# Fitting a nanobody to the active-site face of a thioredoxin

A surface that mixes nonpolar side chains with exposed backbone poses a double problem. A binder has to cover the greasy groups while supplying hydrogen-bond partners for any peptide groups it cuts off from water. The target here, a thioredoxin family protein from Streptomyces, presented such a surface, formed mostly by loops and bordered by charged residues.

Target sequence: MIQVTNAEQYSTPLQTNPKVVVLFTAVWCGPCKLITPEFKRLSTAPENSTIAFAAIDVDQVPAVSEKAGIRAMPTFQTYFGGDKKGELLGADPQNLRRLVNELAGV

Starting nanobody: EVQLVESGGGLVQPGGSLRLSCAASGVTYSNSLMGWFRQAPGKGREFVATHETVNGISRTNYADSVKGRFTISRDNAGNSVYLQMNSLRAEDTAVYYCLFVFTPPGRPGFVAFYWGQGTQVTVSS

Predicted complex (target, then binder):
């Protein structure tokens, strides 16, 4: 799992990986703390080995979250070939697994 | 839609004091956090201080670098947050941003958040 703390660490995975899942999070986001362990588990699961997982701390890279229009967290976004394919708002493990599975089957 | 307006920044000598204010509009406050972050050029936003209310219980948190020098407070209605900054140092120079975080009604499992536009604090001799 990639921990994004600057804009290059955000843009490089999107440019170099066909499948990307992004988590927008912050240290002050309580629900983010609840779902992060599941995000990390999914990132190490063998069935997801073709997917790059990235976590974005909105405090460290505010320009990235502003460009993405993030006003609520946790927010998950999926990308294929650099194009956004899906989005999930909230600490929802079942729908997160569904979102990731859908990206894996592309 | 929430709007946050910061004020109180300026130029001050080392050892001086400033009081920052942030006023919020259009919000409810049952469970919310307001606070201050700061950003120096070329860096991310650094946590400074927060005031959080959850189920009627309030708590404050400070970055180690400002403990004993900065004090956060919140007005009785919870619409405004203040940062009293004493014993200012050159390293406190930054744009200070107000943060507001709350849980929208009917949507558990996430928080909404807003940043202010920032107010410049410059500590220079």
């Amino acid at each position: 799992m990639i921990q994004v703390t600057n804009a290059e660490q955000y843009s490089t995975p999107l440019q170099t990986n066909p499948k990307v899942v992004v988590l927008f999070t912050a240290v002050w986001c309580g629900p983010c703390k609840l779902i992060t362990p599941e995000f990390k588990r999914l990132s190490t699961a063998p069935e997801n080995s073709t997917i790059a997982f990235a976590a974005i701390d909105v405090d460290q890279v505010p320009a990235v979250s502003e460009k993405a229009g993030i006003r609520a967290m946790p927010t998950f976004q999926t990308y294929f070939g650099g194009d956004k394919k899906g989005e999930l708002l909230g600490a929802d493990p079942q729908n997160l697994r569904r979102l990731v599975n859908e990206l894996a089957g592309v | 839609e929430v709007q946050l307006v910061e004020s109180g920044g300026g130029l001050v000598q080392p050892g001086g004091s400033l009081r920052l204010s942030c006023a919020a509009s259009g919000v409810t406050y049952s469970n919310s956090l307001m606070g201050w972050f700061r950003q120096a050029p070329g860096k991310g936003r650094e946590f400074v201080a927060t005031h959080e209310t959850v189920n009627g219980i309030s708590r404050t948190n400070y970055a180690d670098s400002v403990k004993g020098r900065f004090t956060i407070s919140r007005d009785n209605a919870g619409n405004s947050v203040y940062l009293q900054m004493n014993s200012l140092r050159a390293e406190d120079t930054a744009v200070y941003y107000c943060l507001f975080v709350f849980t929208p009604p009917g949507r558990p499992g996430f928080v909404a958040f807003y940043w202010g536009q920032g107010t410049q604090v410059t500590v220079s001799s």

All complexes described here were modeled, and every binding outcome was a prediction rather than a measurement. Numbering runs sequentially along each chain, without an antibody numbering scheme.

In the starting model, the binder's CDR3 loop made backbone hydrogen bonds from G109, V111 and F113 to target A91, M73 and R71, respectively. Binder F37, L99, V101 and F113 gathered around target W28. From the binder's framework, R45 formed a backbone hydrogen bond with target D59, lay against target P62 and made a salt bridge with target E66.

Each candidate was built from the best design so far, called the template, and compared with it.

## CDR2 and the residues around the target's tryptophan

T53I left predicted binding about the same. This CDR2 position had no lasting contact with the target as either threonine or isoleucine, so the extra nonpolar surface apparently had nothing to cover. The starting design remained the template.

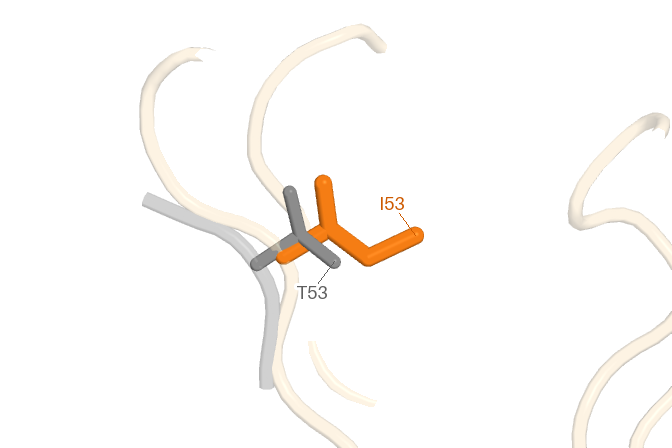
T53I, with no target residue near enough to draw; close-ups show the old side chain in gray, the new one in orange and target residues in blue. Only one of the repeated predictions is pictured each time, with dashes for its possible hydrogen bonds; the text goes by what most predictions agree on, which may be fewer bonds.

V101I/F110W underperformed badly in silico. In the template's CDR3, V101 rested on target W28, and F110 on target A72 and L89. With both side chains enlarged, the binder could not be placed reliably. Crowding was a plausible cause, but neither edit could be blamed individually.

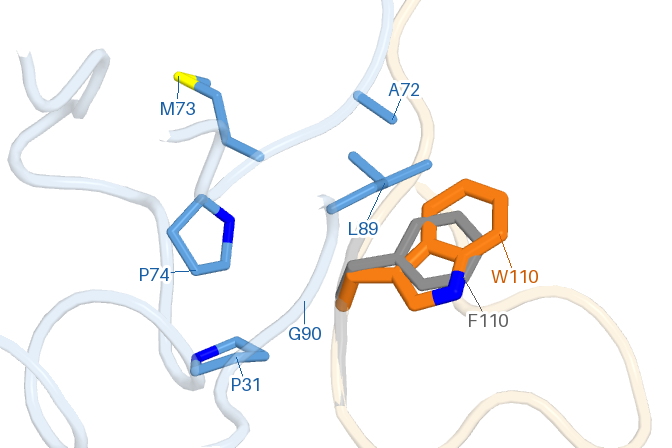
F110W beside target P31, A72, M73, P74, L89 and G90.

L99F was predicted to weaken binding greatly. Leucine at the base of CDR3 had touched target W28, and the phenylalanine candidate had no dependable binding geometry. Aromatic rings often pair well with tryptophan, but a larger, rigid ring may not have fitted among the other binder residues surrounding this one.

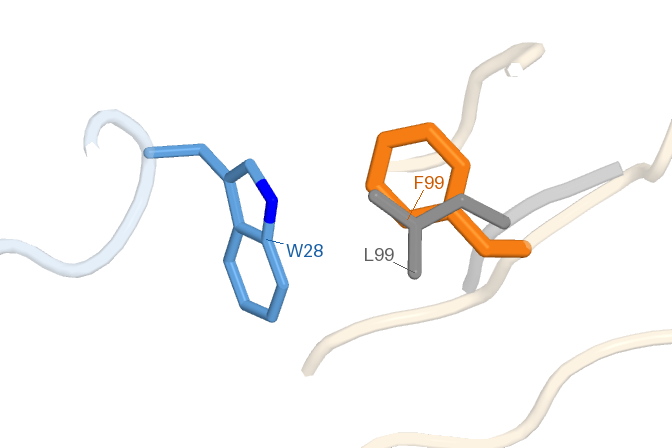
L99F next to target W28.

## CDR3 along the target's exposed backbone

The V111N candidate underperformed the template by a wide margin in silico. Valine had covered target C29 and P31 while its backbone bonded to target M73. Asparagine left the complex uncertain, perhaps because its amide would have had to shed water against a largely nonpolar patch.

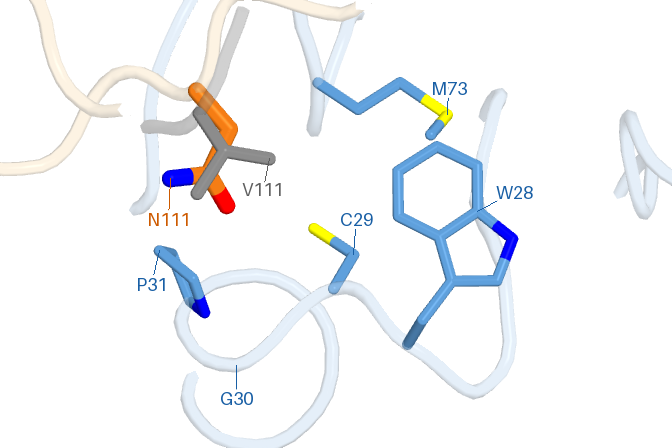
V111N superimposed on the template's pose, near target W28, C29, P31 and M73.

For L99D/F113R, the prediction was much weaker binding. Both original residues touched target W28, and F113 also nestled against target I70, R71, A72 and M73. No trustworthy arrangement emerged for the candidate. Burying charges in this hydrophobic cluster was probably costly, although the pair did not reveal each edit's share.

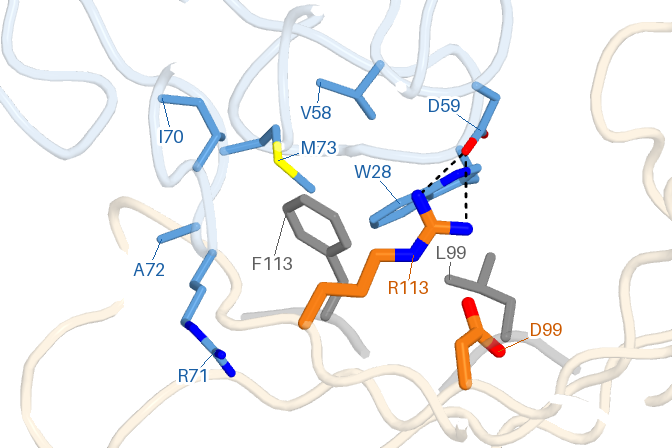
L99D/F113R with target W28, D59 and I70 through M73.

F113L underperformed in silico. The modeled binder adopted a different pose, in which leucine met target T16 instead of the pocket between target W28 and the I70 to M73 loop. Hydrophobicity alone therefore seemed insufficient, and the pocket may have needed the reach and flat face of a ring.

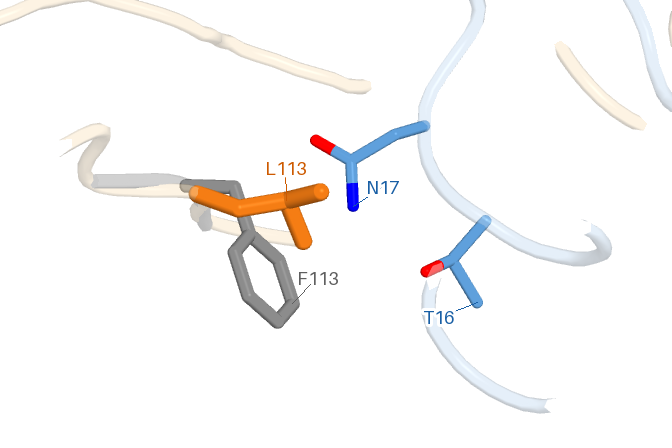
F113L near target T16 and N17, with the template binder superimposed on the new pose.

G109F/F113Y was predicted to weaken binding. Binder residue 109 kept its backbone bond to target A91, while tyrosine retained the contacts of F113 and added a hydrogen bond to the backbone of target I70. These contacts did not explain the decline. Desolvating the hydroxyl may have cost more than the bond returned, or the ring at 109 may have been responsible. Either way, an extra hydrogen bond did not guarantee a better candidate.

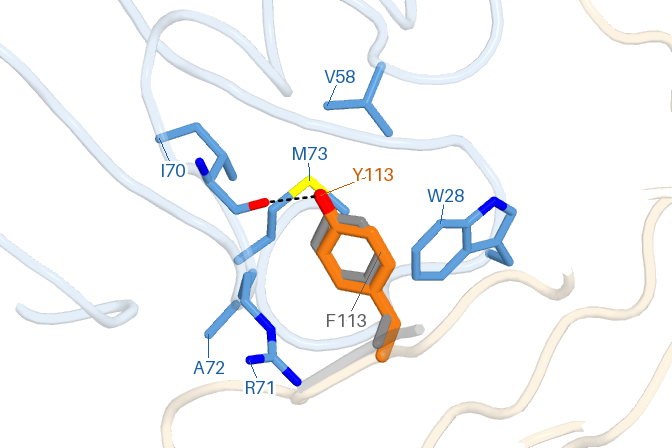
F113Y among target W28, V58 and I70 through M73.

With V111Y, predicted binding weakened sharply. The valine's contacts with target C29 and P31 gave way to an unresolved binding mode. A residue held to the target by its backbone has little freedom to make room, so tyrosine was plausibly too bulky.

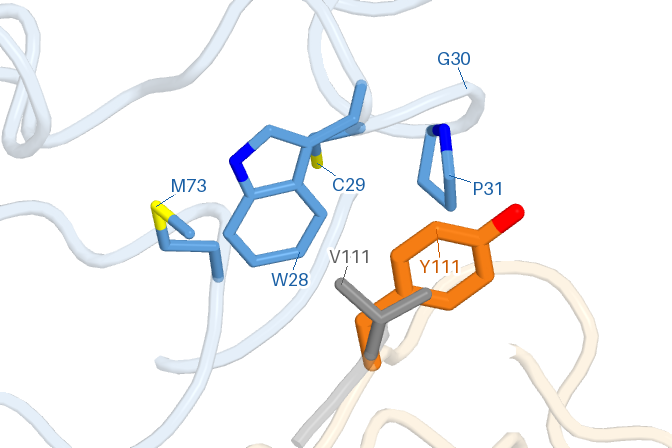
V111Y beside target W28, C29, G30, P31 and M73.

V111L/A112F also underperformed heavily in silico. In the template, V111 sat on target C29 and P31, while A112 only grazed target R71 and A72. The candidate could not be positioned with confidence. Leucine preserved nonpolar character but lacked the beta branching that suits valine to an extended backbone. That difference, the new ring at 112, or both could have disturbed the pairing.

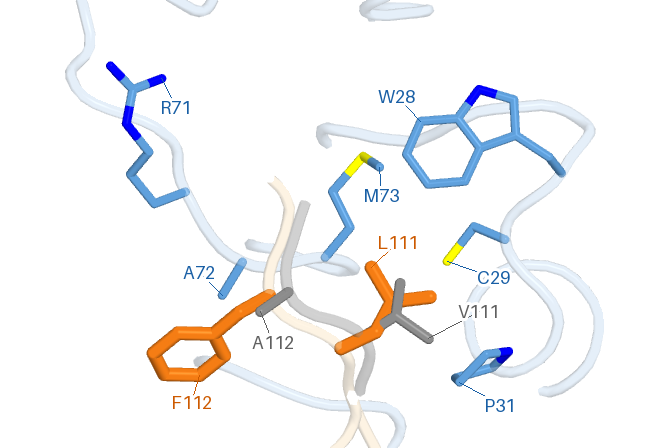
V111L/A112F with target C29, P31, R71, A72 and M73.

G109S/F110I made no appreciable difference to predicted binding. Serine kept the backbone bond to target A91 and gained contact with target G90 and A91. Isoleucine still touched target L89 but lacked phenylalanine's contact with target A72. Gains and losses may have cancelled, or both may have been minor. The edits were not carried forward.

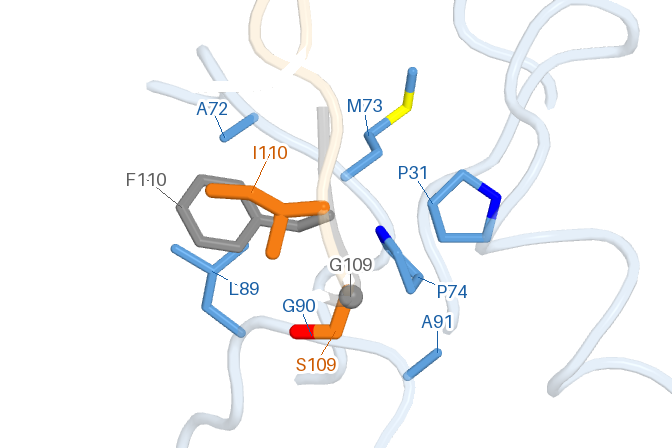
G109S/F110I near target A72, L89, G90 and A91.

G109L/V111P was predicted to weaken binding severely. Both original residues had bonded to the target backbone, at A91 and M73, and the candidate found no convincing placement. Proline lacks an amide hydrogen and restricts the chain's shape, which made it a likely obstacle to pairing, though the leucine could also have contributed.

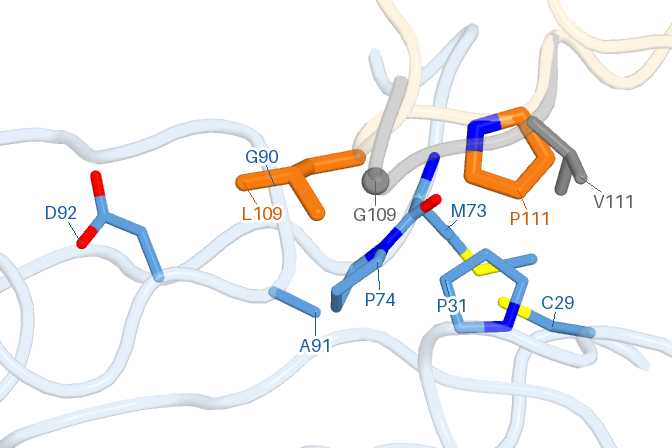
G109L/V111P overlaid on the template's pose, with target C29, P31, M73, G90 and A91.

On its own, F113R underperformed the template in silico. Where phenylalanine had filled the space between target W28 and the I70 to M73 loop, arginine gave no well-defined complex. A flexible, positively charged side chain was probably a poor match for a mostly nonpolar pocket next to target R71.

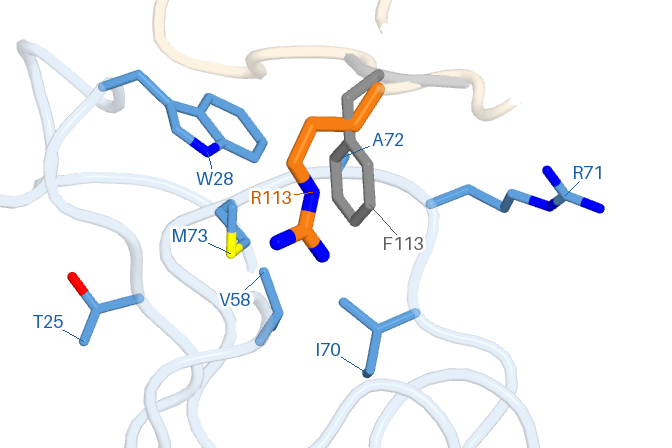
F113R overlaid on the template's pose, among target W28, V58 and I70 through M73.

A large loss of predicted binding followed G109D/F113L. Neither glycine's bond to target A91 nor phenylalanine's pocket contacts had a reliable counterpart, because the candidate's position was uncertain. F113L had already underperformed alone, and the steeper decline here suggested an added penalty from aspartate at 109.

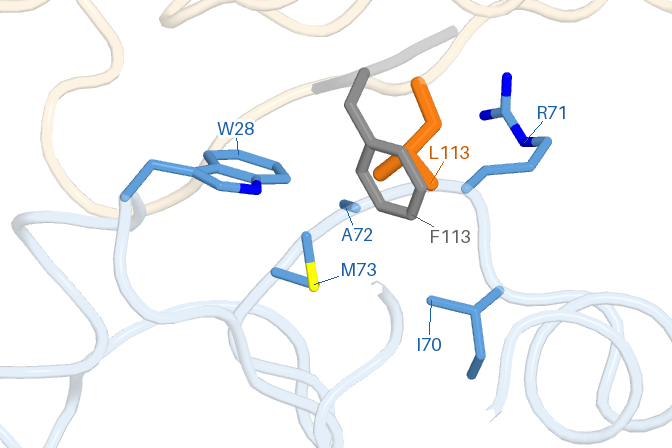
F113L with target W28, I70, R71, A72 and M73.

## The binder's loops facing target L89 and R71

R107S outperformed the template in silico. The CDR3 arginine had only brushed target L89, and serine made no persistent target contact, so direct interactions did not account for the gain. Removing a long, charged side chain near a nonpolar residue may have helped, as might a change in the loop's preferred shape. This candidate became the template.

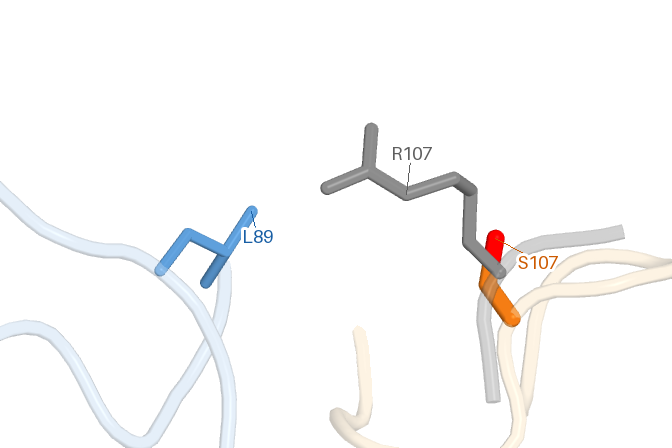
R107S near target L89.

Added to that template, N55D/G109W was predicted to strengthen binding. Binder residue 55 in CDR2 had no stable target contact before or after, and tryptophan preserved the backbone bond from 109 to target A91. The indole may have covered some nearby surface, but the unchanged contacts offered no clear explanation, and neither edit was tested alone. Both joined R107S in the template.

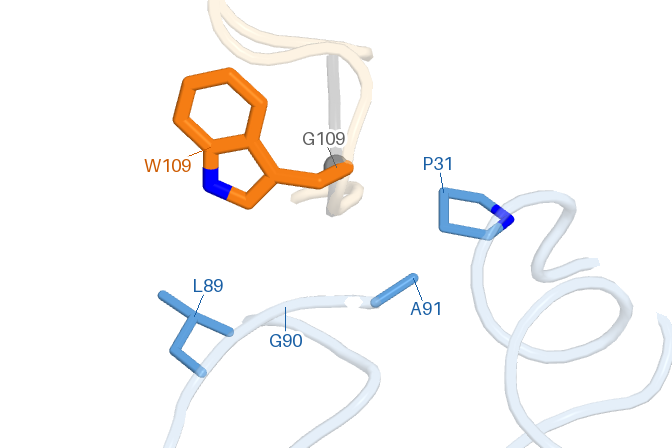
G109W beside target P31, L89, G90 and A91.

F113A/Y114E underperformed drastically in silico. In the template, F113 occupied its pocket beside target W28, and Y114 leaned on target R71. Without the two rings, the binder had no credible placement. Glutamate could in principle have paired with the target arginine, but any such attraction apparently failed to offset the lost aromatic surface. The template stayed as it was.

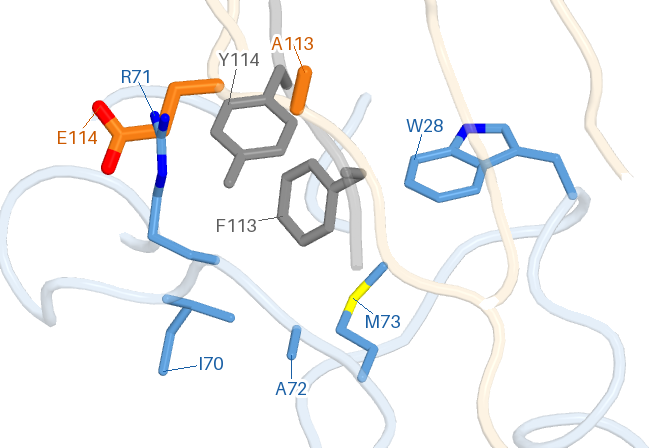
F113A/Y114E superimposed on the template's pose, with target W28 and I70 through M73.

The P104L/A112I candidate outperformed the template in silico. Binder residue 104 made no regular target contact in either form, and isoleucine at 112, like alanine, only skimmed target R71 and A72. Binder F110 even lost its contact with target A72. The contacts thus left the gain unexplained. Beta branching at 112 might have favored an extended backbone, or replacing proline might have relaxed the loop. Both edits were kept.

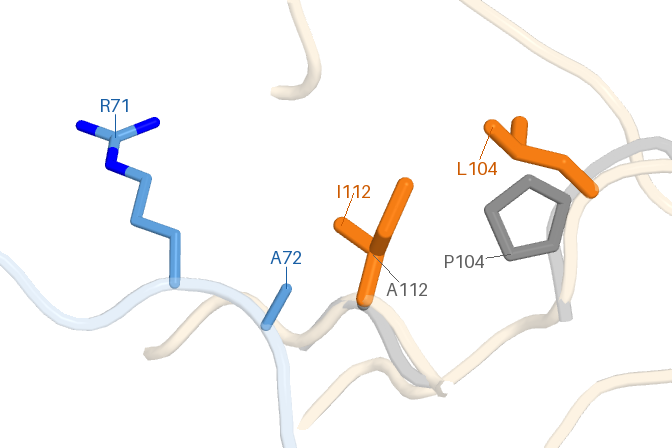
P104L/A112I with target R71 and A72.

## The interface as a whole

The best design carried N55D/P104L/R107S/G109W/A112I and far outperformed the starting nanobody in silico.

Final sequence: EVQLVESGGGLVQPGGSLRLSCAASGVTYSNSLMGWFRQAPGKGREFVATHETVDGISRTNYADSVKGRFTISRDNAGNSVYLQMNSLRAEDTAVYYCLFVFTLPGSPWFVIFYWGQGTQVTVSS

Its interface was modeled with confidence and retained the original backbone bonds and the cluster around target W28. In addition, binder W109 lay against target A91, while target R71 met binder Y114 and formed a salt bridge with binder E1.

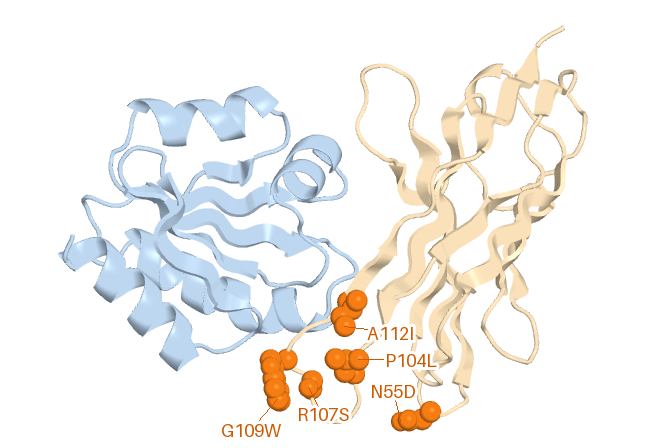
The final complex, with the target in pale blue, the binder in pale orange and the side chains that differ from the start as orange spheres.

The predictions favored a CDR3 whose backbone paired with target R71, M73 and A91, anchored by a compact valine at 111 over target C29 and P31 and a phenylalanine at 113 beside target W28. Aliphatic L99 and V101 completed the binder's core. Every candidate that altered one of these four positions underperformed, although 101 was changed only as part of a pair. Framework F37 and R45 also carried contacts, but alternatives were not tested.

The predicted gains came from outside that core: serine at binder position 107, tryptophan at 109 together with aspartate at 55, and isoleucine at 112 together with leucine at 104. For this target, the models favored varying such surrounding positions while preserving the backbone pairing and keeping charge, polar groups, proline and extra bulk out of the core, with the phenyl ring at 113 left intact.